Interviewer: The target's only tryptophan sits at this site, in a loop with two cysteines and a pair of prolines. The protein is a DUF2188 domain-containing protein from Halodesulfovibrio, possibly just one domain of it, and the binder is an antibody Fv.

The target sequence is: MQYHIHIKKMASGDYEVHKENCEWCPPQDQLLPVGEFPTAEEALKSAKKQFPEANGCHHCLPDHYKLR

The starting antibody is: VH: QVQLPESGPRLVKPSETLSLTCSVSGESIEDNEFIGTWIRQHPGKGLEWIGNILSKRFKKYSPSLKTRLTISIDTSKNQFYLRLNSATAADTAVYYCARSAVDSDDDIEDDKKKGVWGQGTTVTVSS VL: DIVMTQSPLSLPVTPGEPASISCRSSQSLVRSRGKSYLDWYLQKPGQSPQLLIYLASNRASGVPDRFSGSGSGTYFTLKISRVEAEDVGVYYCMQRGYVPRTFGQGTKVEIK

This is the structural model for those sequences.
């Protein structure tokens, strides 16, 4: 499963990570690739290496969305 | 009102670097929703998107140009830049800088989020 | 790359009459929450392009209501209900859902 991070900083200070097939997925020119991972846990871990503010999209990654 | 005049050398020799500056007024390029964009228009032809920048961390380049392309930003000067290495005659165009909006769940009708273009600057790549 | 195909490429018009321009994309432009990421621009003679319509159907600020956009997915239409002399120029559709952003070839609108 391919994952991406959206360049918009949310009011919480987070940057949202999306699955490739997210129904709320932004335009491609506002996405940076996180990579292909078998689980969302691995994708978020990888995203946090470059973006400690990474958080799961509350729509496509609800189990990895942390309210701040 | 946002304005984005382009500046730089109007004549570039083949194999040299094409360098342009977009000077932004009326809005801070540190704005979390300011996407700086470069577009060019070839003589008698259509428009081509070159790339975007939203800070030093978030850059997106056209795949056809990315091996020669650098877009950079200087927030202290409120400017962003285009560098295109190894110029050829095919790089002759009118170059525009523009402001693009960051997409969100919010209404995007806000004037600050609309695309605004500079007046354009002609760059000729010729011996 | 997504190919954007405009029709017609040249559109002579009589002031006061309607005009219509179509734009077709080589794949669907629908992304976030059903939005079609298709914009229309007008480049008047000697000027830079200016935004008319965003997200297929929304008029940009200051754009007269004689301009309207419609369509979704792969087929889009820009309509001018009554053409005025100041509407001459080249109209472009642009998709911004996918990298690279791509433009149609342009439609030159001129008074006949």
């Amino acid at each position: 499963m391919q994952y991406h991070i959206h360049i918009k900083k949310m009011a919480s200070g987070d940057y949202e990570v999306h699955k490739e097939n997210c129904e709320w997925c932004p335009p491609q020119d506002q996405l940076l690739p996180v990579g292909e991972f078998p689980t969302a846990e691995e994708a978020l871990k990888s995203a946090k290496k470059q973006f400690p503010e990474a958080n799961g999209c509350h729509h496509c990654l609800p189990d990895h969305y942390k309210l701040r | 009102q946002v304005q984005l005049p382009e500046s730089g050398p109007r004549l570039v020799k083949p194999s040299e670097t094409l360098s342009l500056t977009c000077s932004v007024s009326g809005e801070s390029i540190e704005d979390n929703e300011f996407i700086g964009t470069w577009i060019r228009q070839h003589p008698g032809k259509g428009l081509e998107w070159i790339g975007n920048i939203l800070s030093k961390r978030f850059k997106k380049y056209s795949p056809s140009l990315k091996t020669r392309l650098t877009i950079s930003i200087d927030t202290s000067k409120n400017q962003f830049y285009l560098r295109l290495n190894s110029a050829t005659a095919a790089d002759t165009a009118v170059y525009y800088c523009a402001r693009s909006a960051v997409d969100s769940d919010d209404d995007i009708e806000d004037d600050k989020k609309k695309g605004v273009w500079g007046q354009g600057t002609t760059v000729t790549v010729s011996s | 790359d997504i190919v954007m195909t405009q029709s017609p490429l040249s559109l002579p018009v009589t002031p006061g009459e309607p005009a219509s321009i179509s734009c077709r994309s080589s794949q669907s432009l629908v992304r976030s929450r059903g939005k079609s990421y298709l914009d229309w621009y007008l480049q008047k003679p000697g000027q830079s392009p200016q935004l008319l319509i965003y997200l297929a159907s929304n008029r940009a600020s200051g754009v007269p209501d004689r301009f309207s956009g419609s369509g979704s997915g792969t087929y889009f239409t820009l309509k001018i209900s009554r053409v005025e002399a100041e509407d001459v120029g080249v109209y472009y559709c642009m998709q911004r859902g996918y990298v690279p952003r791509t433009f149609g070839q342009g439609t030159k609108v001129e008074i006949k």

How should we read the designs?

Designer: Every complex is a model, and every binding outcome is a prediction drawn from it, with nothing measured. H: and L: mark the antibody's heavy and light chains, each numbered sequentially, and residues without a prefix belong to the target. Each design is compared with the template, the best one so far.

Interviewer: Take H:S104E with L:Y98L. The serine in CDR-H3 rests against K8, and the tyrosine in CDR-L3 against Q28. What happens?

Designer: The design ranks worse. The glutamate forms a salt bridge with K8 and the leucine still meets Q28, but H:R57 loses F51 and E53, and H:F58 loses Y15. Those losses may outweigh the new charge pair.

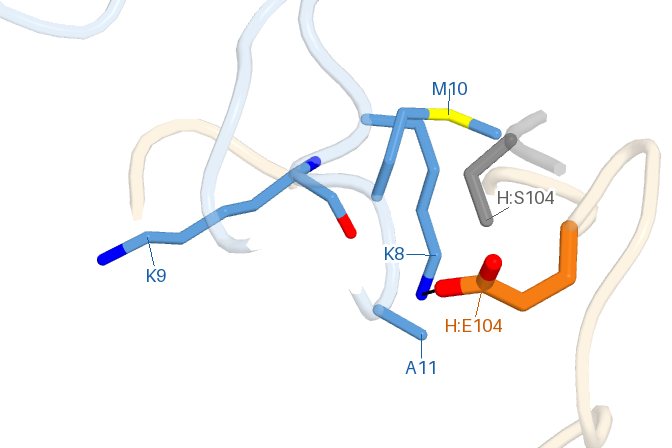
H:S104E near K8 and K9, with the old side chain gray, the new one orange and target residues blue. Here and below, any dashes link polar atoms that lie close in one sampled model; the discussion ignores those that don't recur across predictions.

Interviewer: What about H:D103P with L:R31Q? Both original residues touch P27. H:D103 also hydrogen-bonds to Q30 through its own backbone, and L:R31, in CDR-L1, bonds to the backbone of P26.

Designer: That is a far poorer predicted binder, with no reliable placement on the target. Proline lacks a backbone NH and glutamine is shorter than arginine, so either swap could break a hydrogen bond.

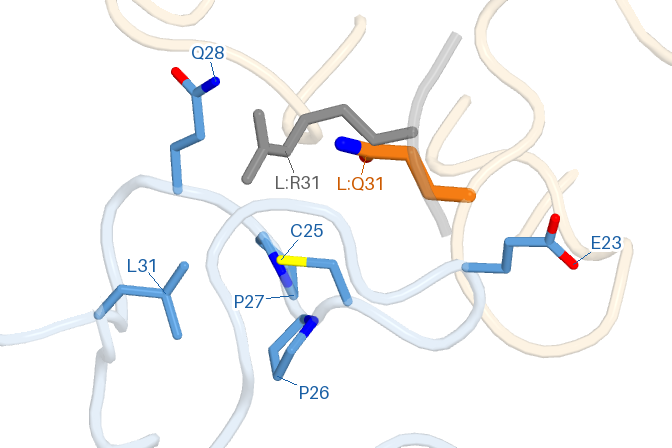
L:R31Q beside C25, P26 and P27.

Interviewer: H:L54K comes with H:D105E. The CDR-H2 leucine lies against I7, and the aspartate against W24.

Designer: It ranks far worse, and the model cannot settle on a binding orientation. A charge beside hydrophobic I7 is a plausible cause, though the longer acid at H:105 could contribute.

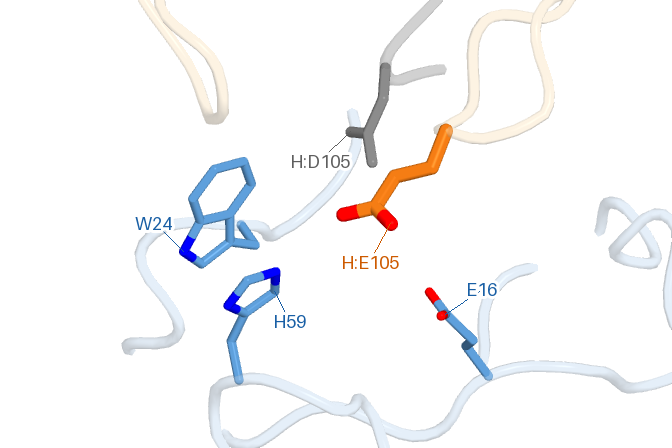
H:D105E with E16 and W24.

Interviewer: Suppose H:D105P replaces that W24 contact, while H:E33D shortens the CDR-H1 acid that forms a salt bridge with K8.

Designer: The pair is predicted to be helpful and becomes the template. The antibody shifts: H:P105 lies against H6 and E16, and H:D33 packs against K8 while keeping the salt bridge. H:N32 trades K9 for a hydrogen bond to Y15. Proline may stiffen the loop and it removes an acid near E16, but the swaps' effects cannot be separated.

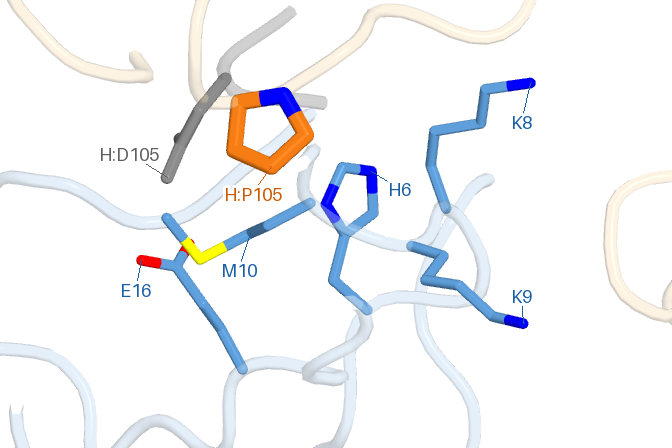
H:D105P among H6, K8 and E16.

Interviewer: And L:G97L alone? This CDR-L3 glycine makes a backbone-to-backbone hydrogen bond with Q28.

Designer: It is predicted to be harmless, with no gain, so the template stays. Leucine keeps the bond and reaches P27, but H:N52 loses its bond to D29 and CDR-L1 contacts rearrange, perhaps offsetting the added packing.

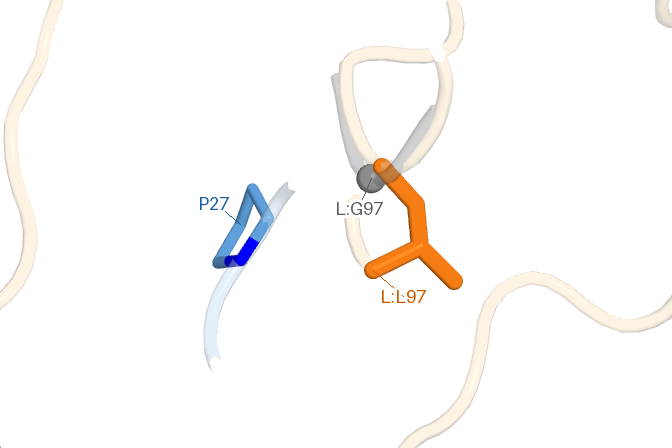
L:G97L next to P27.

Interviewer: L:R101K changes the CDR-L3 arginine that has a salt bridge with D29.

Designer: The design ranks about the same and is not carried forward. Lysine preserves the salt bridge, which suggests either positive side chain can serve here.

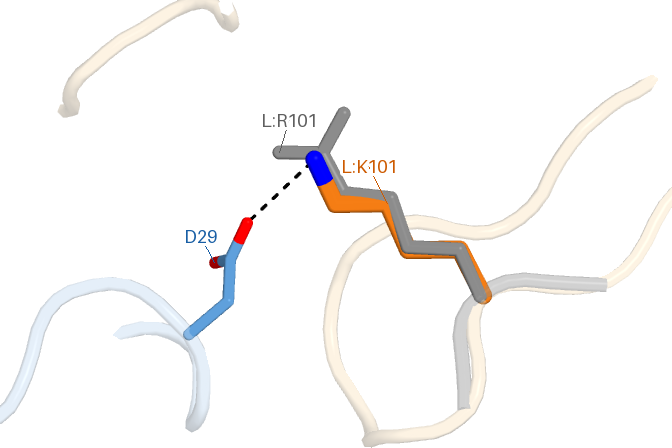
L:R101K opposite D29.

Interviewer: How does L:S32G fare? The serine's backbone bonds to that of C25.

Designer: It gives a better predicted binder, our new template. The backbone bond survives, while H:L54 returns to I7 and H:K56 reaches F51. Glycine's flexibility may ease the fit against the tryptophan loop, although the local contacts don't explain the gain.

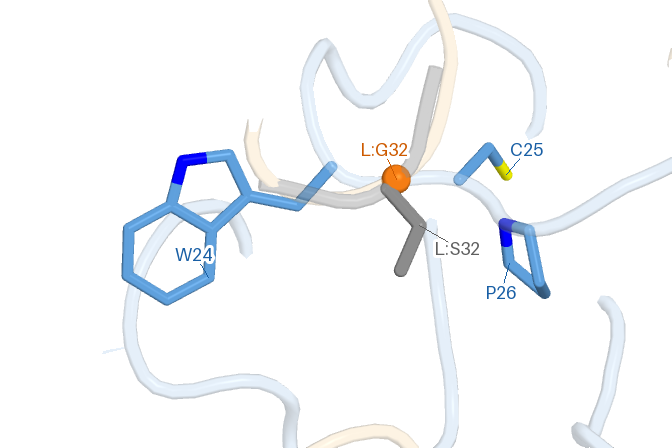
L:S32G alongside W24, C25 and P26.

Interviewer: H:F58Y adds a hydroxyl to the CDR-H2 ring resting on L32 and P33.

Designer: That is predicted to be harmless but no improvement, and phenylalanine stays. Tyrosine touches the same two residues, so the ring probably does the work.

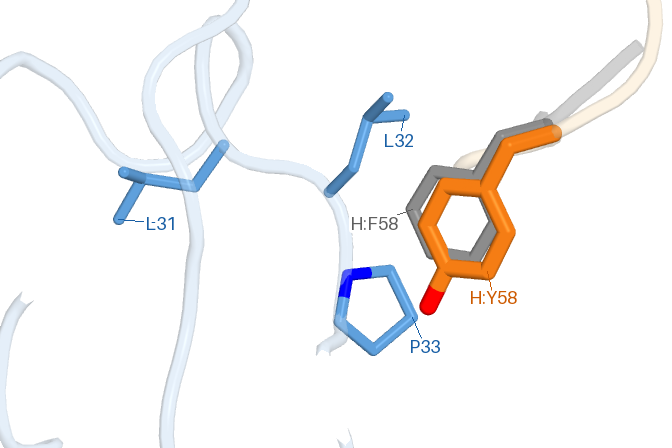
H:F58Y by L31, L32 and P33.

Interviewer: Now L:R33S is combined with L:G97L. The arginine touches W24 and forms a salt bridge with E16, and the glycine has its backbone bond to Q28.

Designer: This ranks better, and both swaps enter the template. Serine only grazes W24, while leucine keeps the Q28 bond and covers P27. L:G32 gains a backbone bond with E23, and H:D103 packs against Q30. Since leucine alone was neutral on an earlier template, the gain may come from shedding the arginine or from the combination.

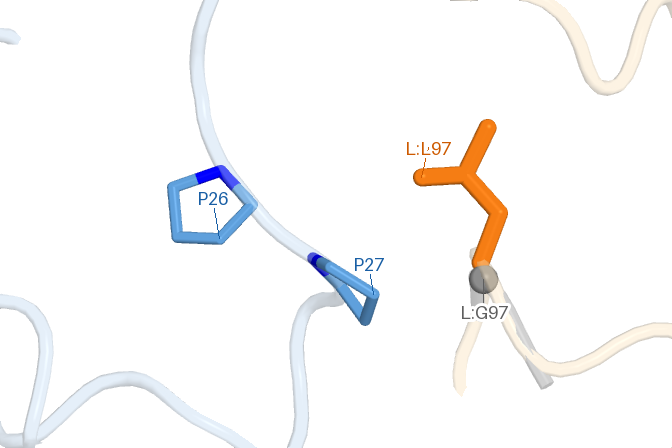
L:G97L near P26 and P27.

Interviewer: L:R31 now hydrogen-bonds to the backbone of C25. What does L:R31Y do?

Designer: It is predicted to be very harmful. Tyrosine lies against E23 and C25, but the hydrogen bond is gone. A long, positive donor seems to suit this stretch of backbone better than a rigid ring.

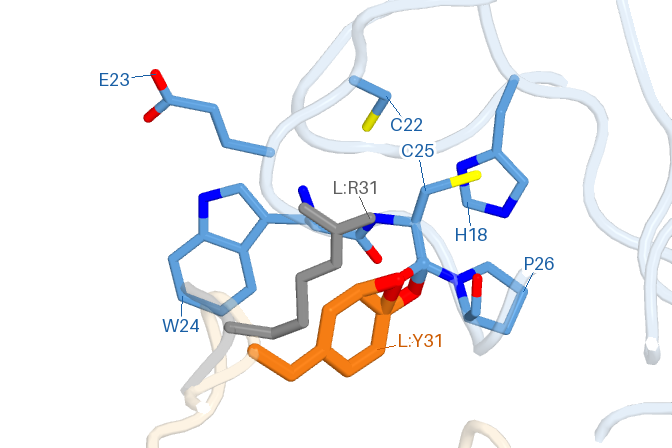
L:R31Y with E23, W24 and C25.

Interviewer: Consider H:D33G with L:Y37V. The aspartate touches I7 and pairs with K8, and the CDR-L1 tyrosine lies against P27.

Designer: The result is a much poorer predicted binder. Both smaller residues scarcely reach their partners, and H:D103 loses its backbone bonds to H6 and Q30. H:D107 picks up a salt bridge with K8, apparently without making up for the losses.

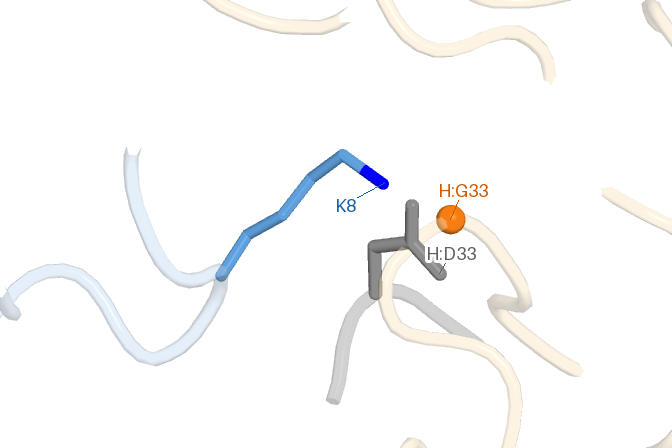
H:D33G facing K8.

Interviewer: What of H:D106E with L:L97Q? H:D106 touches M10 and bonds to the backbone of A11, while L:L97 covers P27 and has the Q28 backbone bond.

Designer: They rank far worse. Glutamate keeps M10 but loses the A11 bond, and glutamine keeps Q28 but loses P27. The acid may be too long, the glutamine too polar, or both.

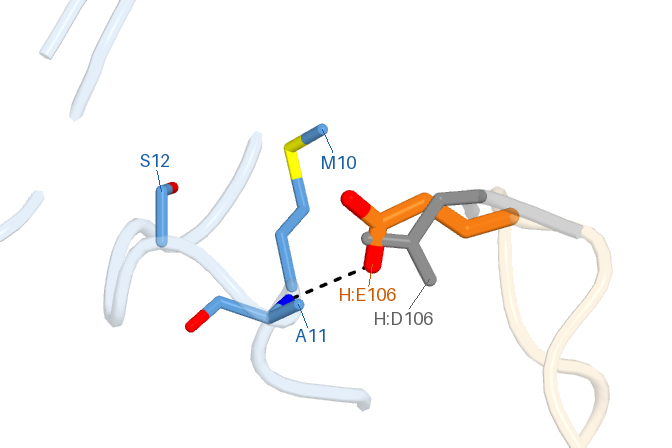
H:D106E beside M10, A11 and S12.

Interviewer: H:I108G is paired with L:Y37P. The CDR-H3 isoleucine only brushes A11, and the tyrosine meets P27.

Designer: Together they are predicted to be strongly harmful. Glycine has no lasting contact, and although proline still touches P27, L:L97 no longer does. Either swap could disturb its loop's shape, but the contacts leave so large a drop mostly unexplained.

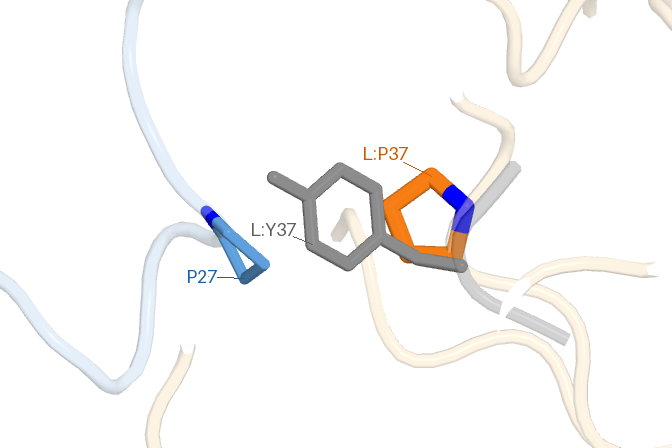
L:Y37P next to P27.

Interviewer: H:N52A removes the CDR-H2 amide that hydrogen-bonds to D29.

Designer: It ranks about level, so the template is unchanged. Alanine makes no stable contact, but H:R57 bonds to Q50 and H:K60 to the backbones of Q28 and L31. These may compensate, leaving the asparagine dispensable.

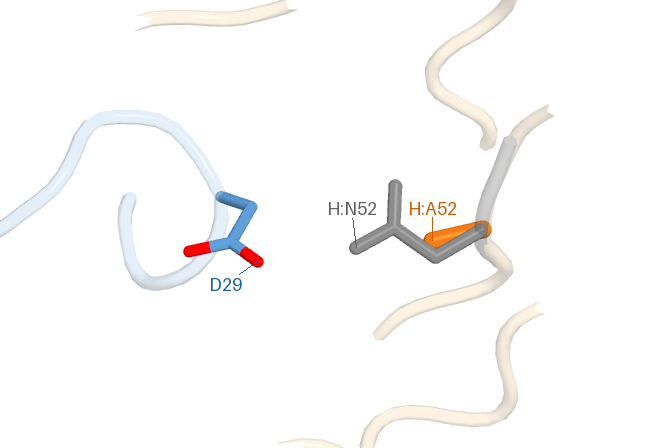
H:N52A near D29.

Interviewer: And H:D106V with H:D110Y? The first aspartate engages M10 and A11, while the second, also in CDR-H3, has no consistent target contact.

Designer: That makes a poorer predicted binder. Neither new residue holds on to the target, and H:I35 slips off I7. Losing the A11 bond is a likely cost, although an indirect effect of the tyrosine is possible.

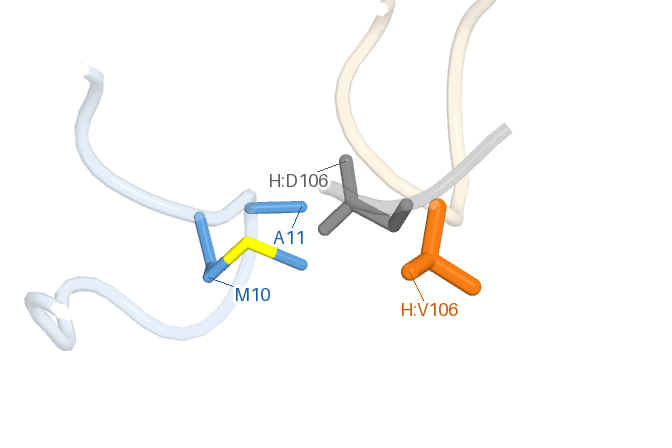
H:D106V with M10 and A11.

Interviewer: L:R31S comes with L:R96M. L:R31 bonds to the C25 backbone, while L:R96 in CDR-L3 is only lightly in touch with P27, D29 and Q30.

Designer: The design ranks much worse. Serine hardly reaches E23 or C25, methionine remains just as marginal, and H:D103 loses packing and a hydrogen bond at Q30. Losing the C25 bond echoes the tyrosine result, but removing a positive charge near D29 could also matter.

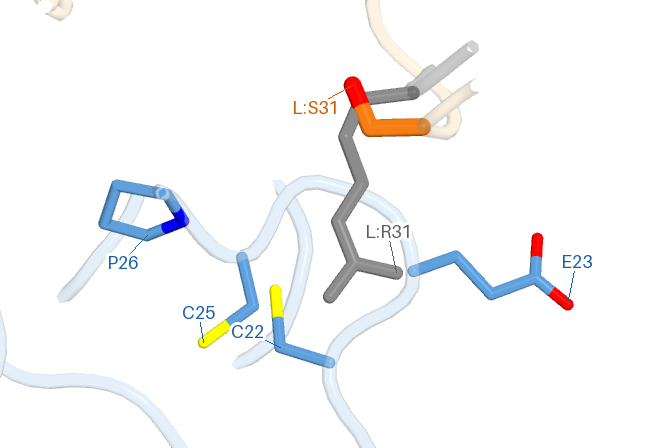
L:R31S beside C22, E23, C25 and P26.

Interviewer: Which design comes out best overall?

Designer: The one carrying H:E33D, H:D105P, L:S32G, L:R33S and L:G97L. It is a far better predicted binder than the starting antibody, with a confidently modelled interface.

Its sequence is: VH: QVQLPESGPRLVKPSETLSLTCSVSGESIEDNDFIGTWIRQHPGKGLEWIGNILSKRFKKYSPSLKTRLTISIDTSKNQFYLRLNSATAADTAVYYCARSAVDSPDDIEDDKKKGVWGQGTTVTVSS VL: DIVMTQSPLSLPVTPGEPASISCRSSQSLVRGSGKSYLDWYLQKPGQSPQLLIYLASNRASGVPDRFSGSGSGTYFTLKISRVEAEDVGVYYCMQRLYVPRTFGQGTKVEIK

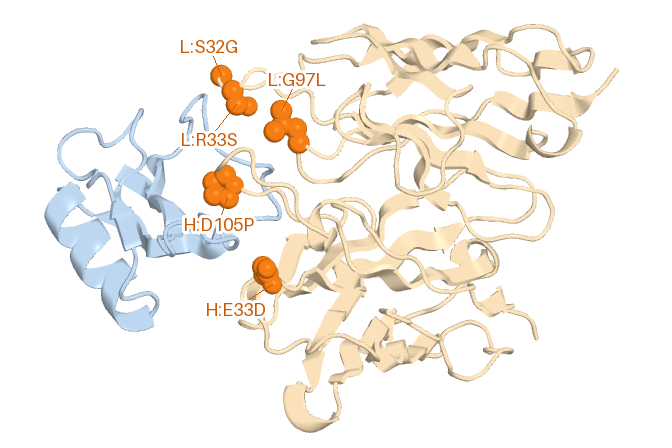
The whole final complex, with the target pale blue, the antibody pale orange and side chains that differ from the start as orange spheres.

Interviewer: So what does this target want from a binder?

Designer: Along H6 to A11, the predictions favor an acid at H:33 for K8, hydrophobic H:I35 and H:L54 against I7, proline at H:105, and a short acid at H:106 for the A11 backbone. H:D103 ties H6 to Q30, and either aromatic ring tried at H:58 suits L32 and P33.

Along E23 to D29, they favor arginine at L:31 for the C25 backbone, glycine at L:32 and a small residue at L:33, even at the expense of contact with W24. P27 is covered by L:Y37 and L:L97, Q28 is held by CDR-L3 backbone bonds, and D29 meets a positive charge at L:101.

The clearest thing to avoid is trading the L:R31 hydrogen bond for an aromatic ring. Paired swaps also argue, less directly, against a charge at H:54, proline at H:103, replacing H:D106, or shrinking H:D33 and L:Y37.